Point mutations in a minibinder designed against a YhcG N-terminal domain protein

The target was a YhcG N-terminal domain-containing protein from Bacteroidaceae, possibly a single domain of it: MDIQKTPQYNTQSLIQDLHQIIEQARGHVAATANYALTMMNWHIGERINREVLGNQRAVYGKQIVAQVARQLQEEYGKKGFDEKSIRRMMQFALLFPDSQIVATLSRQLSWSHFVEVIPLKDDLQREFYLTLAASEKWSVRRLP

The starting design was a 75-residue minibinder: MTAKQRKRIKKLFKKHVKASMKVARARMRKVVKANKDDDDDDDDDDLEEKLRRVFFKTAIKGYKAFQKDKKKILQ

Here is the predicted structure of the unmutated complex.
């Protein structure tokens, strides 16, 4: 019973290189998606804020948010377009009114980072968190 | 507030951000290690949520420490 053994090649260096190629590509895709999601949410919030400001009645603002959430959920699905999420988008655009600053930050940060800072009451505290998150270019969290 | 105090607070802010990052990295590494020892069929989304929570908690604590030291400069 002479079974010829297949040579075993040391592929550790090759596999490590391939891991880096795959993870870099996946990281780029994820970063692009994070940027697009954040900017979409900013623009949705900004547009709804303009609609609400064009009507001085507070009841209108409450009703329009509920109606918008229902319609968006029907067309695009329930994930991310519930009333609470819409209100977060509106608050986000009020807190960060400069779209260029948001675009710059969202190259390094995800929507989840911005969601964390929205309820904070101190602008310097928001800056502290966002500076901390951005200084590591969240990509460092690709820890296996 | 004086121009000198402003400069010192800005330097202090950067110092505390740097310190908080070291703490955050250490704590996130522990979370990753503990997740591997669990050896469950846990979702990677669950790990990401744990890491995000640890990072946010560390940032909150770091900011409180910064505020404490900021008060000393302003007194």
């Amino acid at each position: 019973m002479d079974i010829q053994k297949t040579p075993q090649y040391n592929t550790q260096s090759l596999i490590q290189d391939l891991h880096q190629i795959i993870e870099q590509a996946r990281g780029h895709v994820a970063a692009t998606a994070n940027y697009a999601l954040t900017m979409m949410n900013w623009h949705i919030g900004e547009r709804i804020n303009r609609e609400v400001l064009g009507n001085q009645r507070a009841v209108y603002g409450k009703q329009i948010v509920a109606q918008v959430a229902r319609q968006l959920q029907e067309e695009y699905g329930k994930k991310g377009f519930d009333e609470k999420s819409i209100r977060r988008m509106m608050q986000f655009a009020l807190l960060f009114p400069d779209s260029q600053i948001v675009a710059t930050l969202s190259r390094q940060l995800s929507w989840s980072h911005f969601v964390e800072v929205i309820p904070l009451k101190d602008d310097l505290q928001r800056e502290f968190y966002l500076t901390l998150a951005a200084s590591e270019k969240w990509s460092v969290r690709r820890l296996p | 507030m004086t121009a000198k105090q402003r400069k010192r607070i800005k330097k202090l802010f950067k110092k505390h951000v740097k310190a908080s990052m070291k703490v955050a990295r250490a704590r996130m590494r522990k979370v990753v290690k503990a997740n591997k020892d669990d050896d469950d069929d846990d979702d990677d989304d669950d790990l990401e949520e744990k890491l995000r929570r640890v990072f946010f908690k560390t940032a909150i604590k770091g900011y409180k420490a910064f505020q404490k030291d900021k008060k000393k400069i302003l007194q």

The site was a mostly helical stretch of the target. It offered hydrophobic side chains, including Leu124, Phe128, Tyr129 and Leu132, alongside the acidic Glu116, Asp122 and Glu136, and the binder met it with two helices. All structures and effects on binding were computed, and none was measured. Each mutant carried one mutation in the binder and was compared with the template, meaning the best design so far, initially the starting one.

The first mutant carried p.Tyr63Ile, in helix 2. The tyrosine had hydrogen-bonded to the target's Asp122 and lain against Asp122, Leu124, Gln125 and Phe128. As far as predicted binding goes, the mutation was severely detrimental, and it was dropped. No reliable bound arrangement emerged. Isoleucine is hydrophobic, but short and branched near the backbone, so it probably could not cover the surface that the flat ring had.

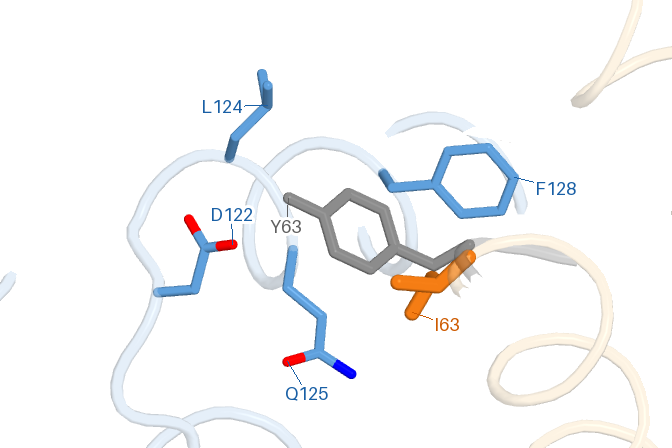
The p.Tyr63Ile mutant laid onto the template's pose by target Asp122, Leu124, Gln125 and Phe128, with the old side chain gray, the new one orange and target residues blue. The close-ups each come from a single predicted structure, whose polar contacts are dashed; the text follows the consensus of the predictions, so the two can differ.

The mutation p.Leu47Phe replaced a helix 2 leucine that had no stable contact with the target. Modelled binding was preserved, and the template stood. The phenylalanine found no partner either, although the binder's Met21 lost touch with target Glu136. The added bulk presumably lay too far from the target to be useful.

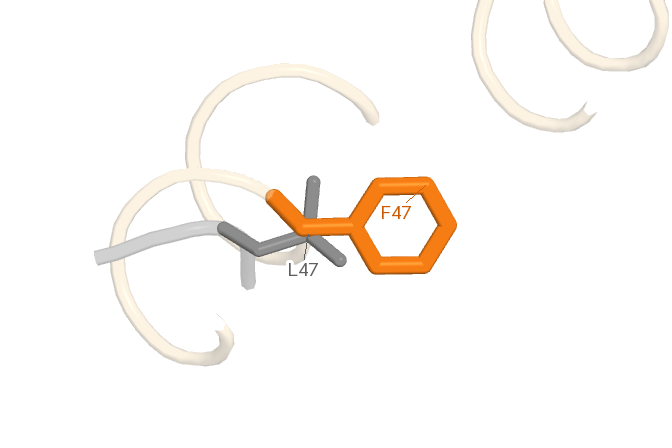
The p.Leu47Phe position, with no target residue near enough to be drawn.

Next, p.Phe55Tyr added a hydroxyl to a helix 2 ring that had rested on the target's Tyr129, Leu132 and Ala133. The model suggested that affinity stayed where it was, so phenylalanine remained. The tyrosine kept Leu132 but traded the other partners for Glu136. Elsewhere, binder Arg52 reached target His113, while binder Val17 and Met21 slipped off Leu132 and Glu136, respectively. These shifts may have cancelled out.

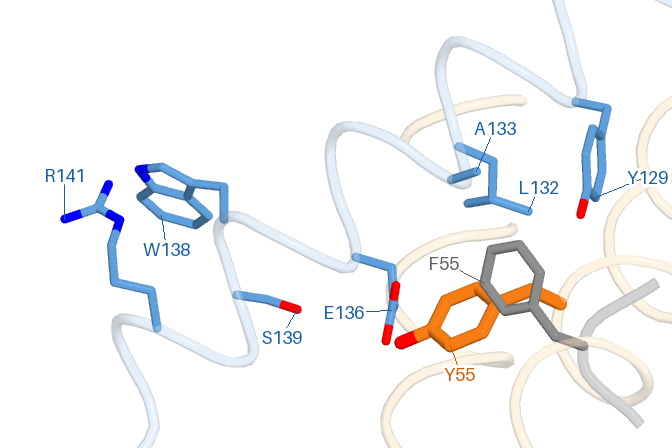
The p.Phe55Tyr mutation among target Tyr129, Leu132, Ala133, Glu136 and Trp138.

Further along helix 2, p.Phe66Ile removed a ring that had leaned on the target's Leu124. For this binder, the mutation was predicted to hinder binding greatly, and it was discarded. The complex could no longer be modelled with confidence. Isoleucine may have lacked the reach to cover Leu124, a reminder that hydrophobic residues are not interchangeable.

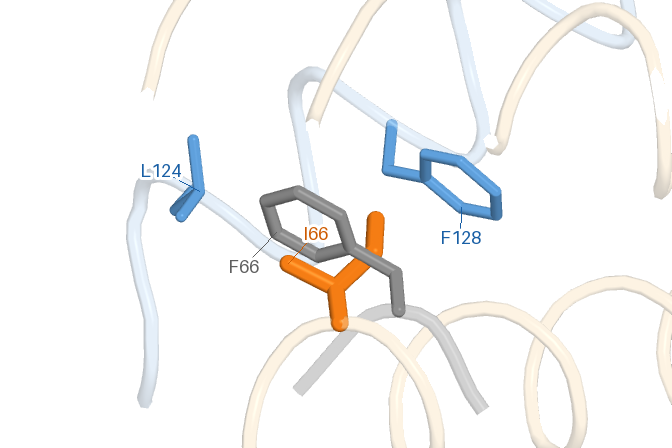
The p.Phe66Ile mutation beside target Leu124 and Phe128.

With p.Phe56Ala, a helix 2 side chain that had packed against the target's Glu116 and Tyr129 shrank to a methyl group. The computed effect was a probable wash, and the template was unchanged. Alanine only grazed those residues, but binder Met28 and Leu51 now met target Trp138, and binder Arg52 settled against Glu116. The new contacts may have compensated for the missing ring.

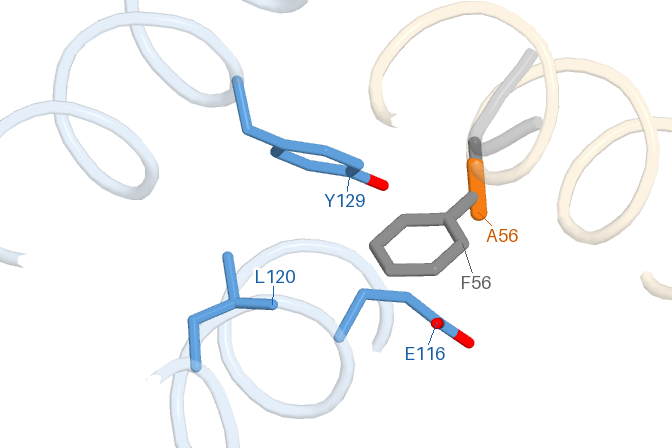
The p.Phe56Ala mutation near target Glu116, Leu120 and Tyr129.

The mutation p.Tyr63Gly removed the side chain that had spanned the target's Asp122, Leu124, Gln125 and Phe128. In terms of predicted binding it was detrimental, and tyrosine stayed. Glycine merely brushed Gln125 and Phe128. The binder's Ile60 gained contact with target Leu120 and Gln125, and its Phe13 lost Leu124 while gaining Thr131. Such repacking might explain why glycine cost less than isoleucine had, although it apparently could not replace the ring.

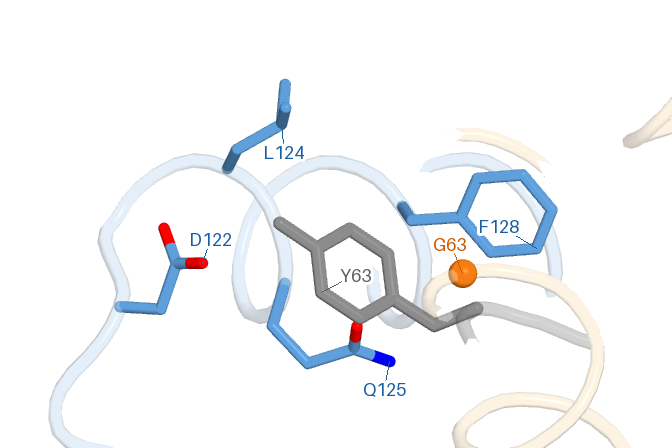
The p.Tyr63Gly mutation facing target Asp122, Leu124, Gln125 and Phe128.

In helix 1, p.Arg25Ile replaced an arginine that had formed a salt bridge with the target's Glu136. Predicted binding was badly impaired, and the mutant was set aside. It yielded no dependable pose. Placing a branched hydrocarbon beside a carboxylate may have been unfavorable, but this mutant alone could not separate the loss of charge from the loss of polarity.

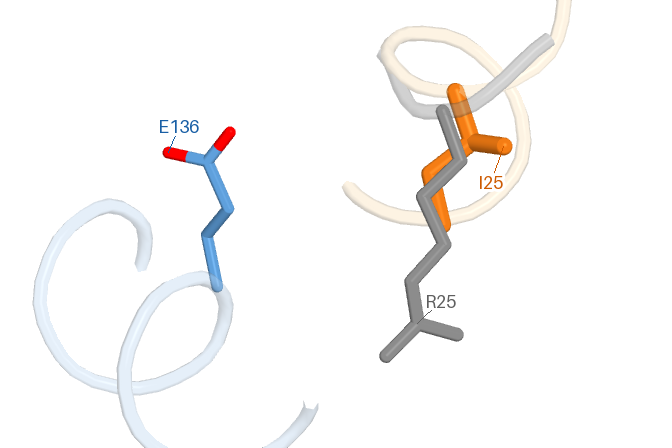
The p.Arg25Ile mutation opposite target Glu136.

At the same position, p.Arg25Glu reversed the charge that had paired with target Glu136. The model put affinity about where it had been, and arginine was retained. The glutamate hydrogen-bonded to the target's Ser139 instead. The salt bridge thus appeared dispensable, and the two mutants together suggested that this position needed a polar side chain able to find a partner.

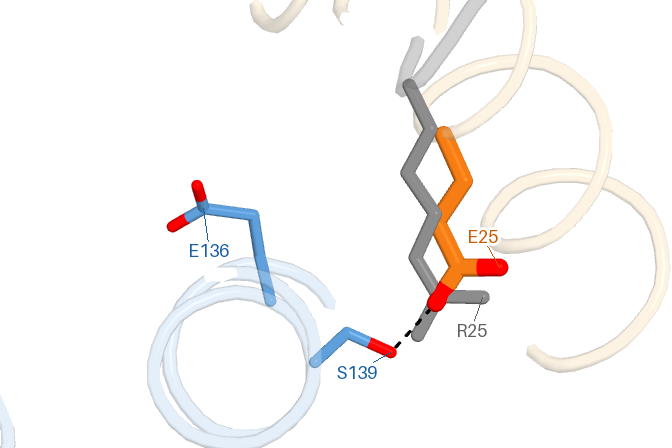
The p.Arg25Glu mutation with target Glu136 and Ser139.

Another charge reversal, p.Lys36Glu, altered a helix 1 lysine with no lasting target contact. It was computed to be binding-neutral and was not kept. The glutamate likewise stayed clear of the target, which probably explained why the sign of the charge mattered so little.

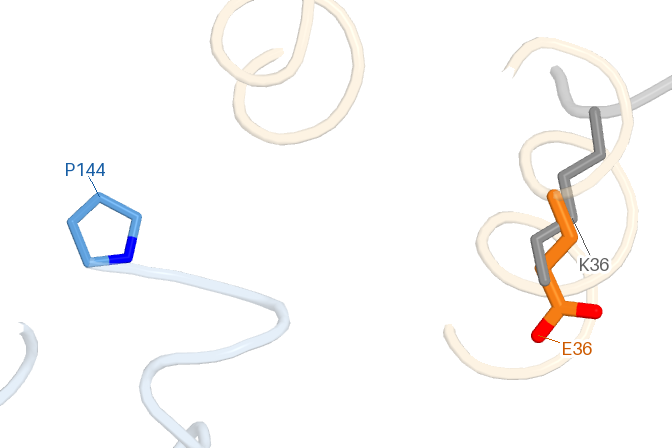
The p.Lys36Glu mutation, with target Pro144 drawn.

The mutation p.Val17Phe enlarged a helix 1 residue that had nestled among the target's Phe128, Thr131 and Leu132. The predicted result was a probable impairment, and a large one, so valine remained. The binder could not be placed with any certainty. Valine likely filled the available space already, leaving a ring nowhere to go without pushing the helices apart.

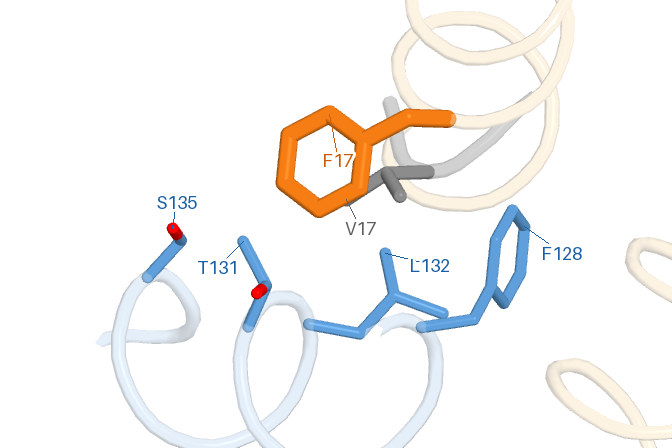
The p.Val17Phe mutation among target Phe128, Thr131, Leu132 and Ser135.

Back in helix 2, p.Gln67Asn shortened a glutamine that had only just reached the target's Asp122. As far as modelled binding goes, this was neutral, and the template stood. Asparagine made no consistent contact, so the original one had probably contributed little.

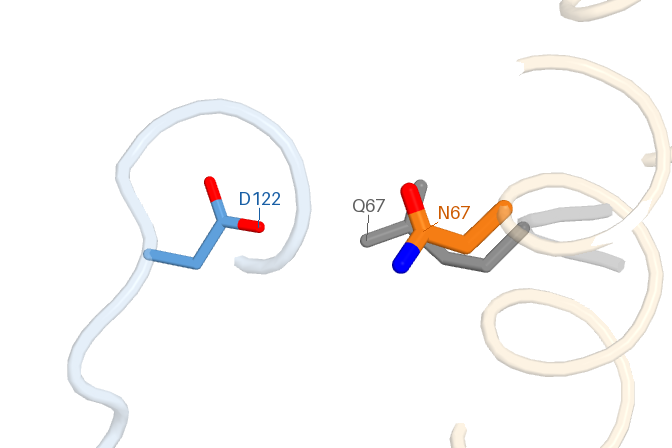
The p.Gln67Asn mutation near target Asp122.

The mutation p.Arg52Gln took the charge from a helix 2 residue that had lightly touched the target's Ser112 and Glu116. Predicted binding was preserved, and the mutation was not adopted. Glutamine hydrogen-bonded to both residues and packed against Glu116 and Trp138, while binder Met28 also met Trp138. The richer contacts did not explain the unchanged outcome, though surface hydrogen bonds often just replace those made with water.

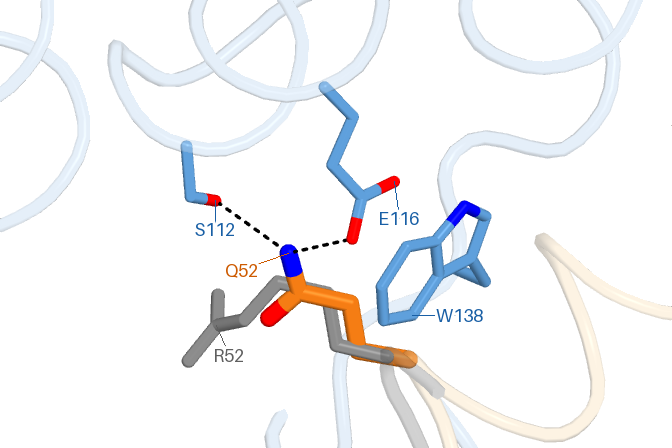
The p.Arg52Gln mutation with target Ser112, Glu116 and Trp138.

With p.Tyr63Glu, a carboxylate replaced the ring that had hydrogen-bonded to target Asp122 and covered Leu124, Gln125 and Phe128. The model suggested far lower affinity than before, and the mutant was rejected. No credible complex was obtained. Besides giving up the ring, the mutation put a negative charge near Asp122 and a hydrophobic patch, both likely poor neighbors for it.

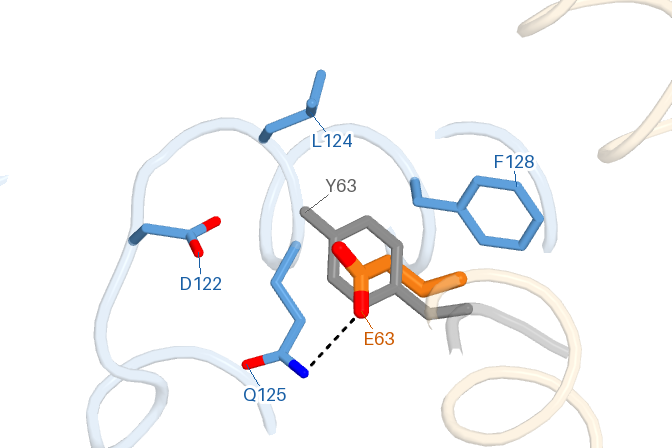
The p.Tyr63Glu mutation by target Asp122, Leu124, Gln125 and Phe128.

The mutation p.Tyr63Phe deleted only the hydroxyl from the tyrosine that had bonded to target Asp122. For this binder it was predicted to be binding-neutral, and tyrosine was left in place. Phenylalanine lost the hydrogen bond but still lay against Asp122, Leu124, Gln125 and Phe128. Set beside the isoleucine, glycine and glutamate mutants, this pointed to the aromatic ring as the part that mattered.

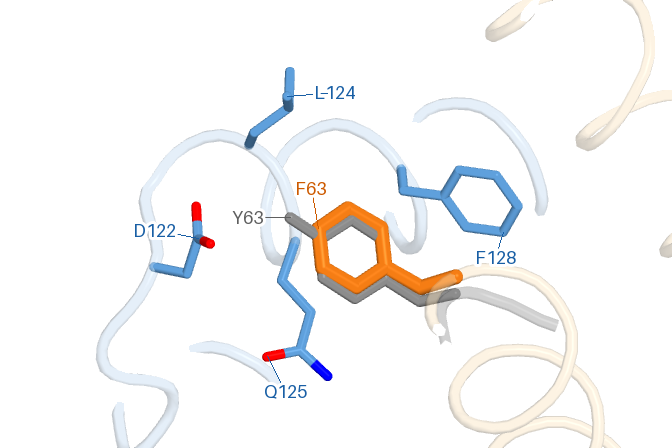
The p.Tyr63Phe mutation against target Asp122, Leu124, Gln125 and Phe128.

The mutation p.Leu51His changed a helix 2 leucine that had made no regular contact with the target. The computed effect was a probable improvement, and this mutant became the template. Histidine packed against target Glu136. The binder's Phe56 gained target Leu120, while its Phe55 let go of Tyr129 and Ala133. A polar ring plausibly suited the acidic neighbor better than leucine had, although no hydrogen bond or salt bridge appeared between them.

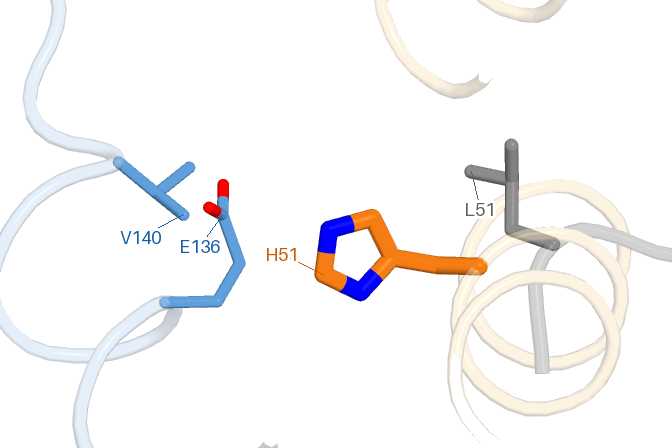
The p.Leu51His mutation near target Glu136 and Val140.

On that template, p.Ala59Ser added a hydroxyl to a small helix 2 residue that had sat against the target's Tyr129. For predicted binding it was beneficial, and the double mutant became the template. Serine touched Phe128 as well as Tyr129, while a hydrogen bond from binder Arg25 to target Ser139 disappeared. The serine made no hydrogen bond to the target, so a snugger fit against the aromatic pair was the likelier explanation.

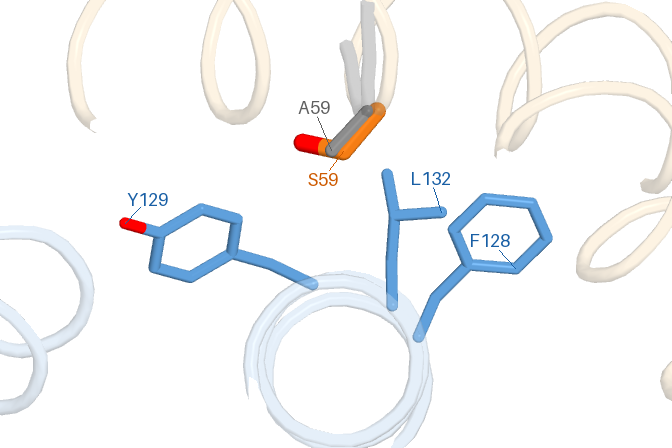
The p.Ala59Ser mutation by target Phe128, Tyr129 and Leu132.

The mutation p.Phe56Arg replaced a ring that, in this template, lay against the target's Glu116, Leu120 and Tyr129. Modelled binding was impaired, and phenylalanine was kept. Arginine formed a salt bridge with Glu116 but abandoned Leu120 and Tyr129. Binder Ser59 lost target Phe128, although binder Val17 gained Thr131 and Phe55 gained His113 and Tyr129. Since alanine had been tolerated here, albeit in the earlier template, the trouble may have been a long, charged side chain beside hydrophobic residues, more than the missing ring.

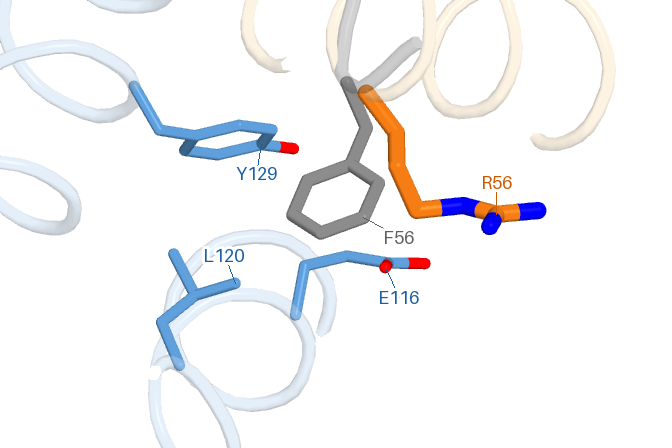
The p.Phe56Arg mutation with target Glu116, Leu120 and Tyr129.

The best design overall therefore carried p.Leu51His and p.Ala59Ser. Its interface was modelled with confidence, and it was predicted to bind far better than the starting design.

Its sequence was: MTAKQRKRIKKLFKKHVKASMKVARARMRKVVKANKDDDDDDDDDDLEEKHRRVFFKTSIKGYKAFQKDKKKILQ

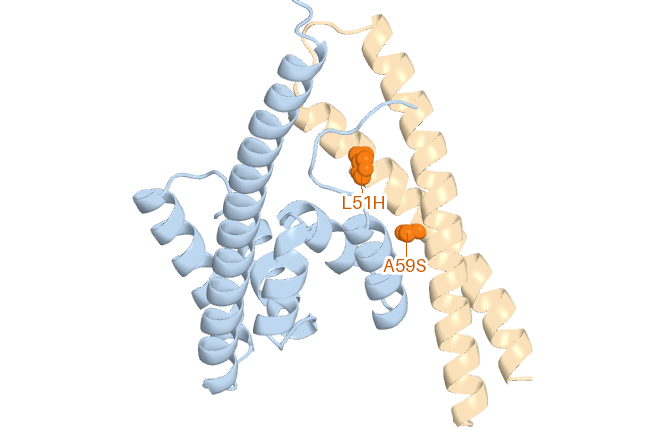
The whole final complex, with the target pale blue, the binder pale orange and the side chains that differ from the start as orange spheres.

The predictions favored a binder that covered the target's Leu124, Phe128, Tyr129 and Leu132 with closely fitted side chains. On helix 2, that meant an aromatic ring at position 63, with or without a hydroxyl, phenylalanine at 66 against Leu124, and a small serine at 59 against Phe128 and Tyr129. Position 55 accepted phenylalanine or tyrosine on Leu132. On helix 1, it meant a compact valine at 17. The binder's Phe13, His16, Ser20 and Met21 also lined this surface but were never mutated, so their preferences remained unknown.

Near the target's Glu136, the predictions favored polar binder residues: histidine at 51, and arginine or glutamate at 25. Binder positions 36, 47, 52 and 67 tolerated the substitutions tried. The changes to avoid were losing the rings at 63 or 66, crowding position 17 with a ring, putting isoleucine at 25, and introducing arginine at 56, even though it offered a salt bridge.